Sequence variants of a minibinder against a Tessaracoccus flavodoxin-like protein

Target, a flavodoxin-like domain-containing protein from Tessaracoccus: MARILIGWASRAGAASDIAALLADELRALGHDVDVADLRTRPDASSRDLVVLGSGIQAGQWYPEASAWVAANESTLSTTRVALFNVCLNAAQPSKRDESLGYNKAVLSRVDPVALESFAGRYAPDKVTWFKRLFLRTLQQSAQDHVDEKAVRAWGREIVELVPL

Starting binder: QDFDEEFMNKLFNFLEQVDDDDPEAADAAFQRFLREEMGMEELDEDAFRRLRRRLERNPDPFARMVRRYLRRLRRQ

Predicted complex (target, then binder):
Amino acid sequence: MARILIGWASRAGAASDIAALLADELRALGHDVDVADLRTRPDASSRDLVVLGSGIQAGQWYPEASAWVAANESTLSTTRVALFNVCLNAAQPSKRDESLGYNKAVLSRVDPVALESFAGRYAPDKVTWFKRLFLRTLQQSAQDHVDEKAVRAWGREIVELVPL
Amino acid sequence: QDFDEEFMNKLFNFLEQVDDDDPEAADAAFQRFLREEMGMEELDEDAFRRLRRRLERNPDPFARMVRRYLRRLRRQ
Repeated sequence: MARILIGWASRAGAASDIAALLADELRALGHDVDVADLRTRPDASSRDLVVLGSGIQAGQWYPEASAWVAANESTLSTTRVALFNVCLNAAQPSKRDESLGYNKAVLSRVDPVALESFAGRYAPDKVTWFKRLFLRTLQQSAQDHVDEKAVRAWGREIVELVPL
Repeated sequence: QDFDEEFMNKLFNFLEQVDDDDPEAADAAFQRFLREEMGMEELDEDAFRRLRRRLERNPDPFARMVRRYLRRLRRQ
């Protein structure tokens, strides 16, 4: 049984939804999982695995997530870390390198055992008018939603990297 | 390479760079994107405001372009 923290930062709710799916999968496997909004400054100590995820705005992780990583850099340096983001480019398989590239600033502070990018939804009311037009069209035309199967599979993969 | 596919790739990258917390900067950035990537070099402030009102009232032309692109992605 691993002690796991899943920290998320979100505006549209997609990163929090992914965190919840990961937690559900890992708890079903018998692990002790805490899920926390990074704004609440959760405690990273005494964890076998820390999973951190953020939505993307202005090409970067949300400020509260970056600030939390900076504040906890020492603890994270001796802890296994997995990182994910949620972004528009992740909906395009040909843009995977760009999507993973949004994790770059956090990667300057931590050396994760796993790195991922997931497609997700943005809240239309929290974006500029032209982005809102795009997102509403995307939701009408394609299943632009969290891929539960892929998220759960990734959760199973990353926990196998924790020795017991 | 399909011209519509190249445009949509540029649009996706542009949208990820937008700061949603600064609407005036976001509008300026979108206006630049339209001039530089869409070839609308004659787009001034008034033309941009008219375009915005048109798209907000009737998004159908924009929606058709996005749907066409998404259908191509599903074939890949």

All structures and binding effects described here were computed, and none was measured in an experiment.

1. N13->Y/E16->G. Binder N13 hydrogen-bonded to target N89 and K95. E16 lay against target C87, L88 and Y102 and hydrogen-bonded to the backbone of G59, L88 and N89. Predicted affinity decreased sharply, and no reliable pose emerged. Removing the glutamate side chain may have emptied an anchoring site, though the bulky tyrosine could also have contributed.

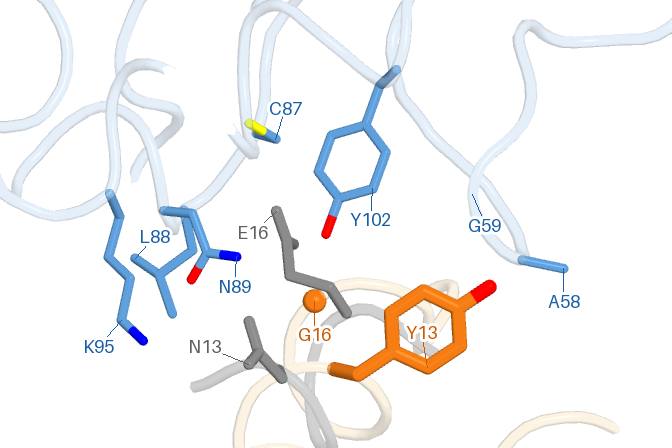
E16->G and N13->Y near target L88, N89, K95 and Y102, with old side chains gray, new ones orange and target residues blue. Throughout, dashed lines are the polar contacts of just the one model drawn; the description keeps to bonds found in a majority of the models.

2. Q17->E/L55->M. Binder Q17 only grazed target A58, G59 and Y102, while L55 rested on target W129. The calculation favored this variant, which became the best design so far. E17 stayed peripheral, but M55 reached target L133 as well as W129. Flexible methionine may have fitted this hydrophobic surface better, although neither swap was tested alone.

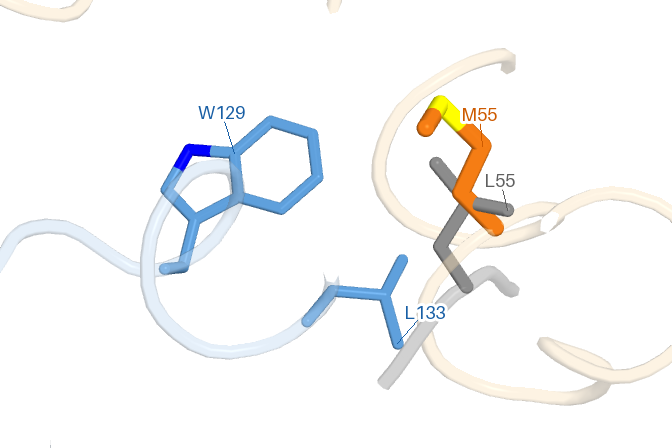
L55->M beside target W129 and L133.

3. L15->A/E16->R/D20->S/F48->L. Binder L15 contacted target F130, K131 and F134, and E16 bonded to the target backbone. D20 formed a salt bridge with target K131, and F48 touched target W129. The predicted effect was strongly negative, with no dependable pose. Reduced hydrophobic bulk, a lost salt bridge and a cation facing backbone amides were all plausible causes.

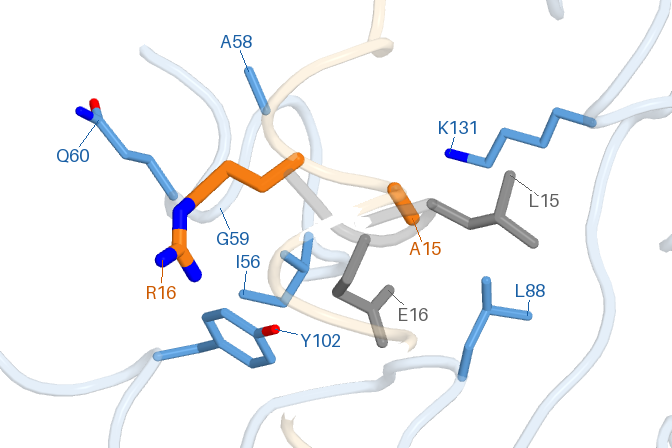
E16->R and L15->A near target L88, Y102 and K131, with the variant overlaid on the earlier pose.

4. F48->L/V66->I/R67->E/Y69->S. Binder F48 met target W129, and V66 met target F134 and T137. R67 and Y69 hydrogen-bonded to target Q140 and Q92, respectively. The variant was expected to be a much weaker binder and could not be placed reliably. Losing both aromatic rings may have mattered, as may the charge reversal.

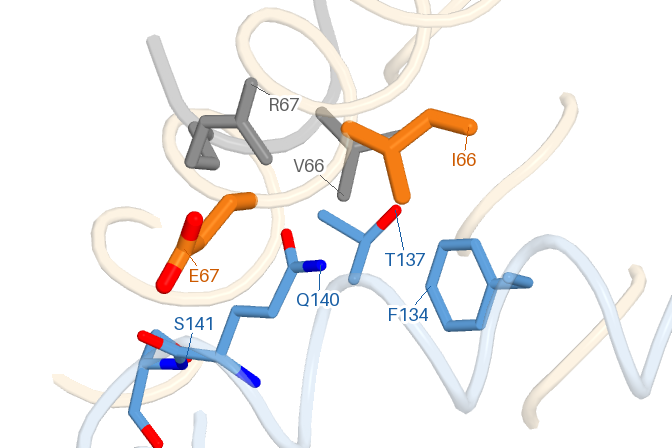
V66->I and R67->E near target F134, T137 and Q140, with the variant overlaid on the earlier pose.

5. N9->S/V18->L/L51->F/L73->V. Binder N9 brushed target Q92 and K95, V18 touched target F130, and L73 touched target Q92. L51 had no lasting contact. Predicted affinity increased, and all four swaps were carried forward. S9 hydrogen-bonded to target K95 and F51 reached target W129, while L18 and V73 kept the same partners. These gains perhaps outweighed the hydrogen bonds lost from binder D20 to target T128 and from binder D27 to target W129.

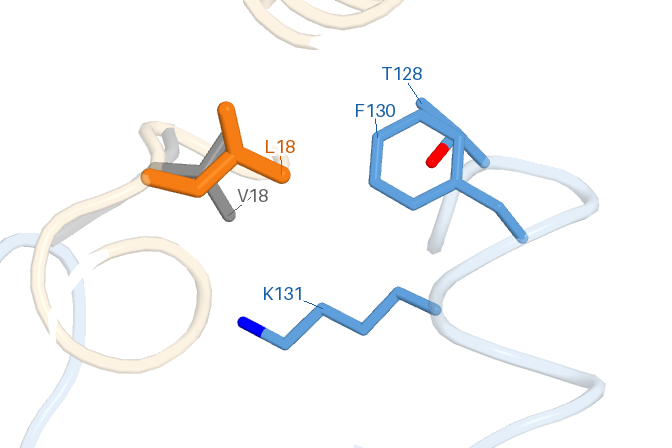
V18->L beside target T128, F130 and K131.

6. Y69->L/L70->E. Binder Y69 leaned on and hydrogen-bonded to target Q92, and L70 touched target Q143. The calculation disfavored the pair. L69 met target F134 instead, and E70 had no steady partner. Several binder side chains newly reached target L138, but apparently did not make up for the lost contacts, which included binder F12 on target F134.

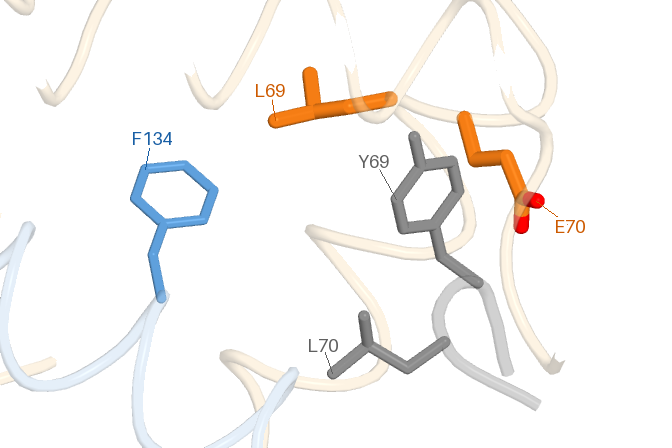
Y69->L and L70->E near target F134, with the old binder overlaid on the new pose.

7. N13->E/L15->M. Binder N13 hydrogen-bonded to target N89 and K95, and L15 sat against target F130, K131 and F134. The predicted effect was large and negative. Yet E13 formed a salt bridge with target K95, and M15 kept the leucine's partners. Binder S9 lost its backbone bond to target K95 and V73 left target Q92, but the contacts did not explain so large a drop.

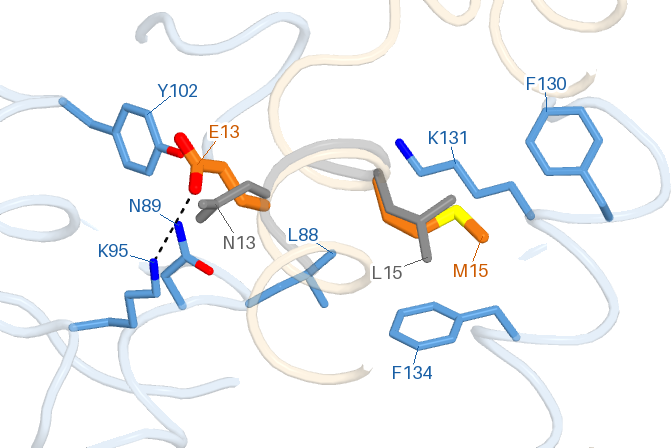
L15->M and N13->E near target N89, K95, F130 and F134.

8. S9->N/E17->Q/M55->L/V73->L. These swaps restored starting residues. Binder S9 hydrogen-bonded to target K95, E17 skimmed target A58, G59 and Y102, M55 touched target L133, and V73 touched target Q92. Predicted affinity fell steeply, and the pose became uncertain. Since the starting design had a defined pose with these same residues, their effect probably depended on the retained L18 and F51.

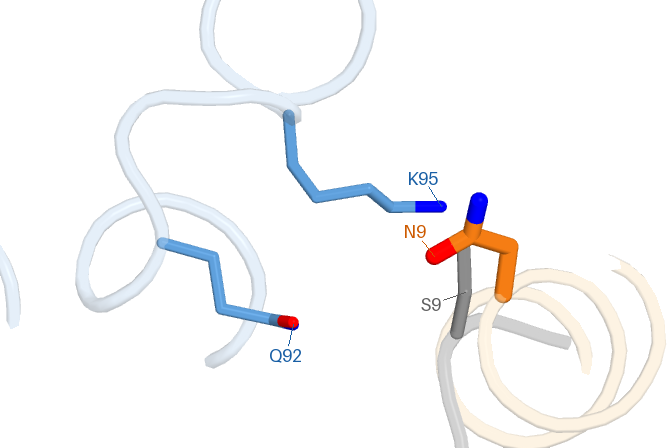
S9->N beside target Q92 and K95.

9. K10->R/L11->Y/F51->T/R75->P. Binder K10 hardly reached target K95, and R75 had no stable contact. L11 rested on target F134, and F51 on target W129. The variant was strongly disfavored by the calculation, which found no trustworthy pose. Hydroxyl groups may have suited those hydrophobic contacts poorly, and proline could have disturbed the end of the binder's last helix.

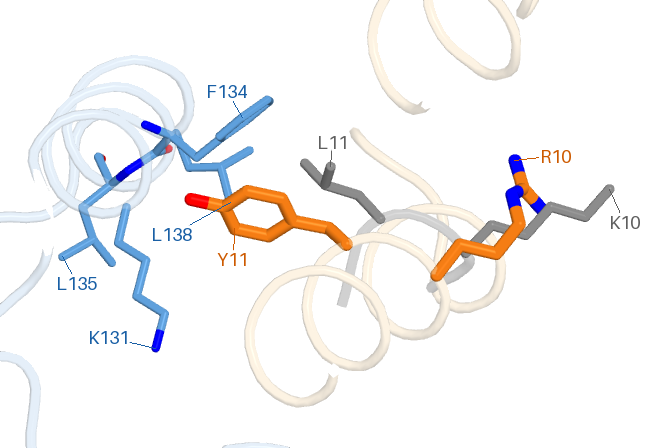
L11->Y and K10->R near target K131, F134, L135 and L138.

10. E16->T/D20->W/R52->M/R74->L. Binder E16 bonded to the backbone of target G59, L88 and N89, and D20 paired with target K131. R52 lay on target W129, and R74 hydrogen-bonded to target Q143. Much weaker binding was predicted, without a settled pose. Threonine probably lacked the glutamate's reach, but with four charged side chains removed, no single cause could be assigned.

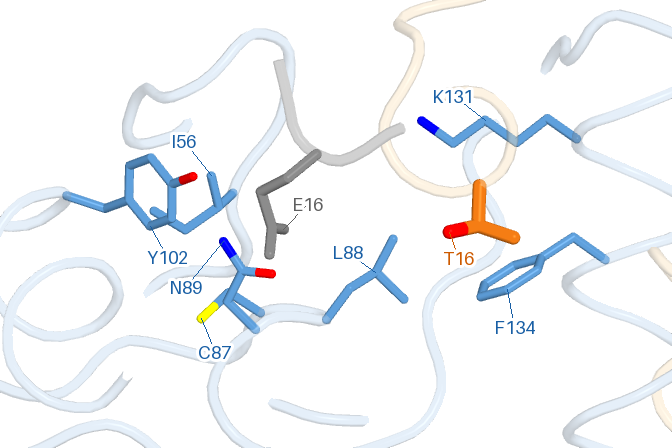
E16->T near target I56, L88, N89 and Y102, with the variant overlaid on the earlier pose.

11. E16->D/L18->V/M55->L/V73->I. Binder E16 reached the backbone of target L88 and N89. L18, M55 and V73 touched target F130, L133 and Q92, respectively. Predicted affinity dropped markedly, leaving no reliable pose. Aspartate kept the charge but was one carbon shorter, which suggested that length mattered at position 16, though the other swaps may have contributed.

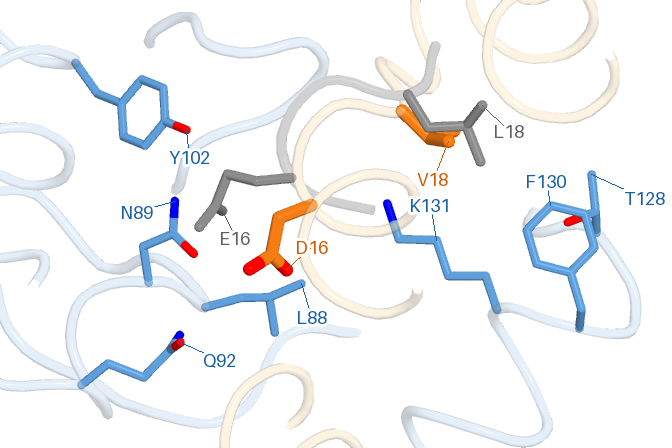
E16->D and L18->V near target L88, N89 and F130, with the variant overlaid on the earlier pose.

12. D20->Y/R67->M. Binder D20 touched target Q57 and formed a salt bridge with target K131, while R67 lay against target S141. The calculation heavily disfavored the variant and could not place it with confidence. Tyrosine offered the lysine no negative charge, a plausible cause that also fitted the earlier serine and tryptophan variants at position 20.

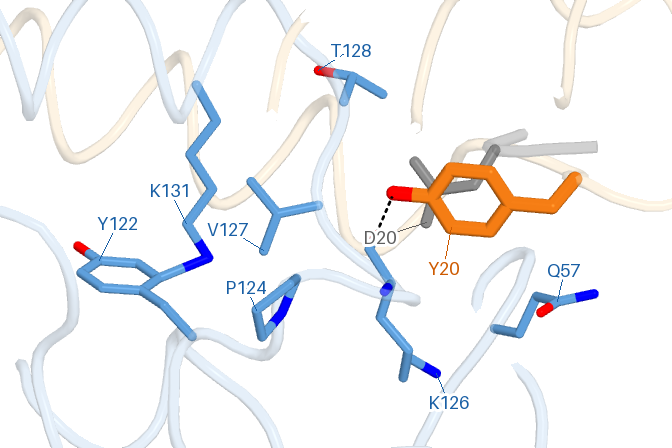
D20->Y near target Q57, Y122, V127 and K131.

13. E56->D/Y69->F. Binder E56 contacted target W129, and Y69 hydrogen-bonded to target Q92. The predicted effect was strongly negative, and no clear pose remained. Both swaps were chemically modest, but phenylalanine lacked the tyrosine hydroxyl, and the shorter aspartate may have fallen short of the tryptophan or weakened the binder's helix.

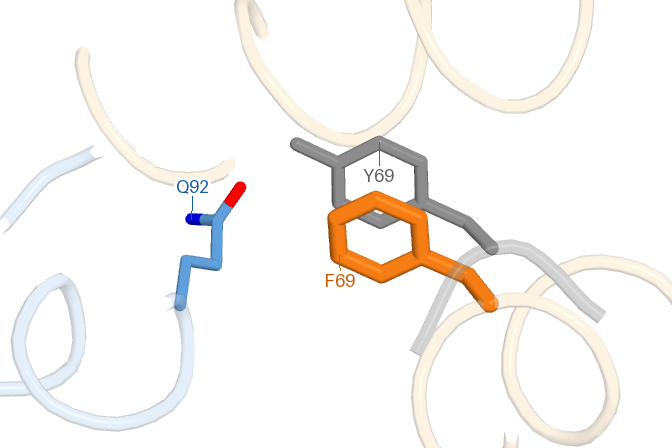
Y69->F beside target Q92.

14. L15->I/L18->V/M55->L/V73->L. Binder L15 met target F130, K131 and F134. L18 touched target F130, M55 target L133, and V73 target Q92. This variant was expected to be a weaker binder. Every swapped position kept its partners, and I15 added target L88. Binder F51, however, lost target W129, so the repacking may have loosened that side of the interface.

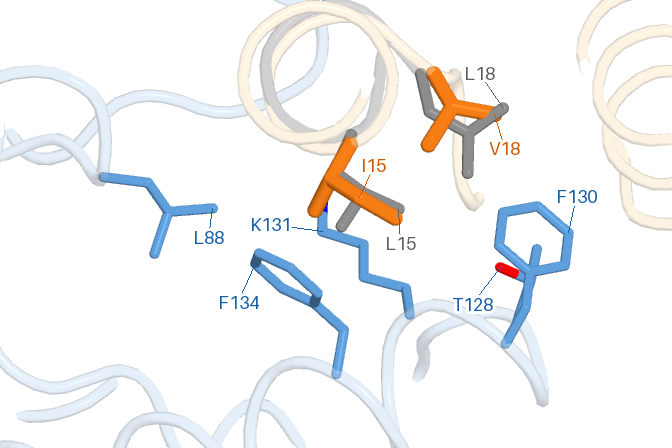
L15->I and L18->V near target L88, F130, K131 and F134.

15. L18->A/P23->F/E56->F/R74->V. Binder L18 touched target F130, P23 grazed target T128, E56 lay on target W129, and R74 hydrogen-bonded to target Q143. Predicted affinity decreased greatly, and the pose was undefined. Alanine gave up hydrophobic surface and valine could not replace the arginine's hydrogen bonds, while the new rings may have crowded the interface.

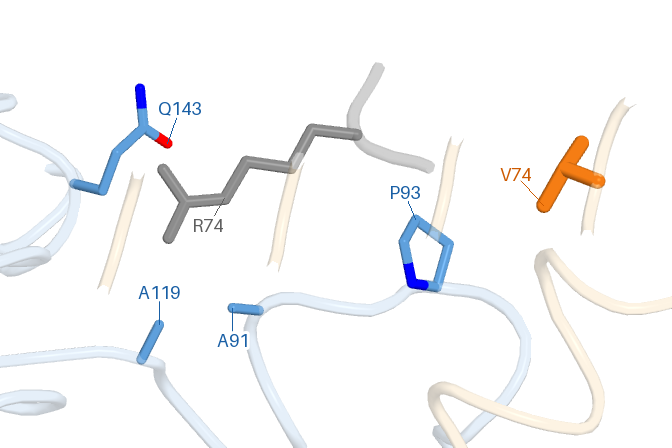
R74->V near target A91, P93 and Q143, with the variant overlaid on the earlier pose.

16. F30->I/Y69->R. Binder F30 rested on target W129 and F130, and Y69 engaged target Q92. The variant was strongly disfavored by the calculation. I30 kept both aromatic partners, but R69 found no stable contact, and binder L18 slipped off target F130. Every variant replacing Y69 had now lost predicted affinity, suggesting that its ring and hydroxyl together suited the target glutamine.

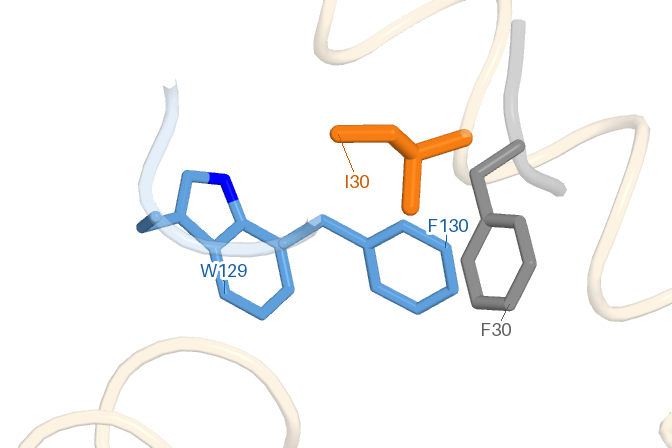
F30->I beside target W129 and F130.

17. E17->N/F51->M/R52->T/F62->N. Binder E17 lightly touched target A58, G59 and Y102. F51 and R52 contacted target W129, and F62 covered target L133 and F134. A far weaker binder was predicted, with no convincing pose. Polar asparagine was probably a poor partner for the hydrophobic patch, and cover over the tryptophan may also have thinned.

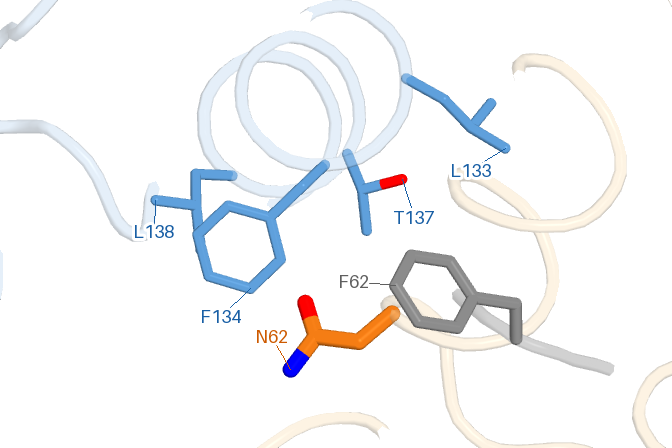
F62->N near target L133, F134, T137 and L138, with the variant overlaid on the earlier pose.

18. S9->N/E17->Q/L18->V/F51->L. These swaps also restored starting residues. Binder S9 bonded to target K95, E17 was peripheral, L18 touched target F130, and F51 touched target W129. The predicted effect was negative. V18 kept F130 and gained a backbone bond to target A58, and Q17 remained marginal. N9 lost the bonds to target K95 and L51 lost target W129, the likeliest costs.

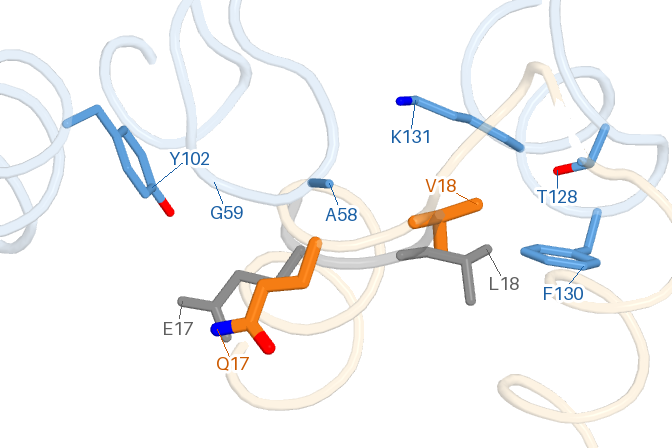
L18->V and E17->Q near target A58, G59, Y102 and F130.

19. N13->D/L15->F/P23->L/F48->Y. Binder N13 bonded to target N89 and K95, and L15 met target F130, K131 and F134. P23 grazed target T128, and F48 touched target W129. The calculation favored this variant, and it became the best design so far. D13 kept its bond to target N89 and formed a salt bridge with K95, despite the nearby like charge of target E98. F15 kept the leucine's partners, L23 reached target K126 and V127, and Y48 added a hydrogen bond to target W129. Extending contacts while keeping the main ones probably helped, but no swap could be credited alone.

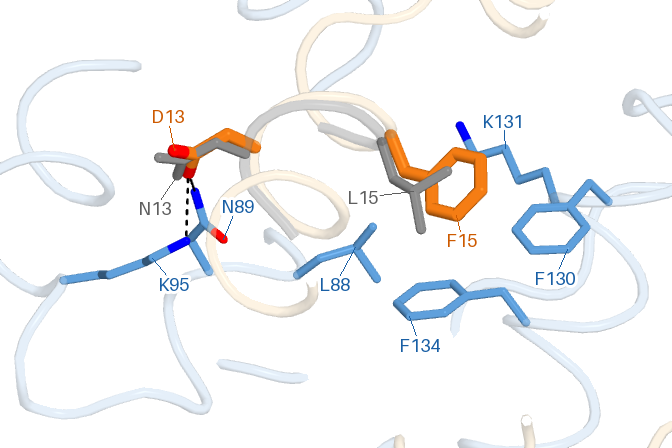
L15->F and N13->D near target N89, K95, F130 and F134.

Variant 19 was the best design overall, with a confidently modelled interface and far higher predicted affinity than the start. It combined the swaps of variants 2, 5 and 19.

Final binder: QDFDEEFMSKLFDFFEELDDDDLEAADAAFQRFLREEMGMEELDEDAYRRFRRRMERNPDPFARMVRRYLRRVRRQ

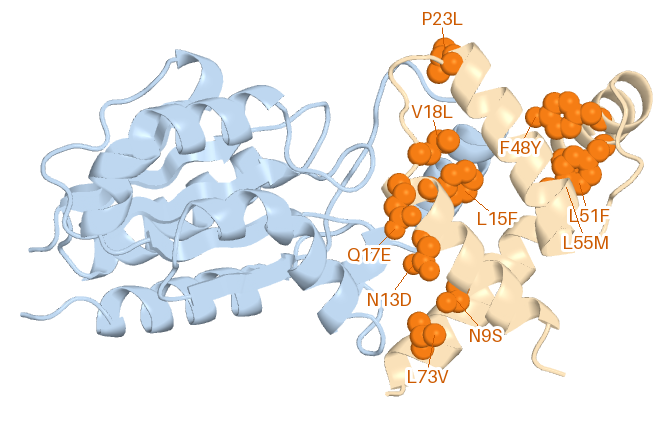
The whole final complex, with the target pale blue, the binder pale orange and side chains that differ from the start as orange spheres.

The predictions favored broad hydrophobic cover of the target helix bearing W129, F130, L133 and F134. Binder L11, F12, F15, F30 and F62 supplied large nonpolar side chains there. Around target W129, the favored set was aromatic Y48 and F51, flexible M55, and the long side chains of R52 and E56.

The favored polar anchors were a full-length glutamate at binder position 16 for the backbone of target L88 and N89, and an aspartate at 20 for target K131. Short polar residues, S9 and D13, suited target K95, while binder Y69 served target Q92 and R74 served target Q143.

Because swaps always came in groups, these preferences remain inferences. The predictions argued against replacing binder E16, D20 or Y69, even with a close relative at 16 or 69, and against putting small or polar residues in place of F15, F51 or F62. A new salt bridge was not sufficient in itself, since binder E13 and D13 both paired with target K95 in variants with opposite predicted outcomes.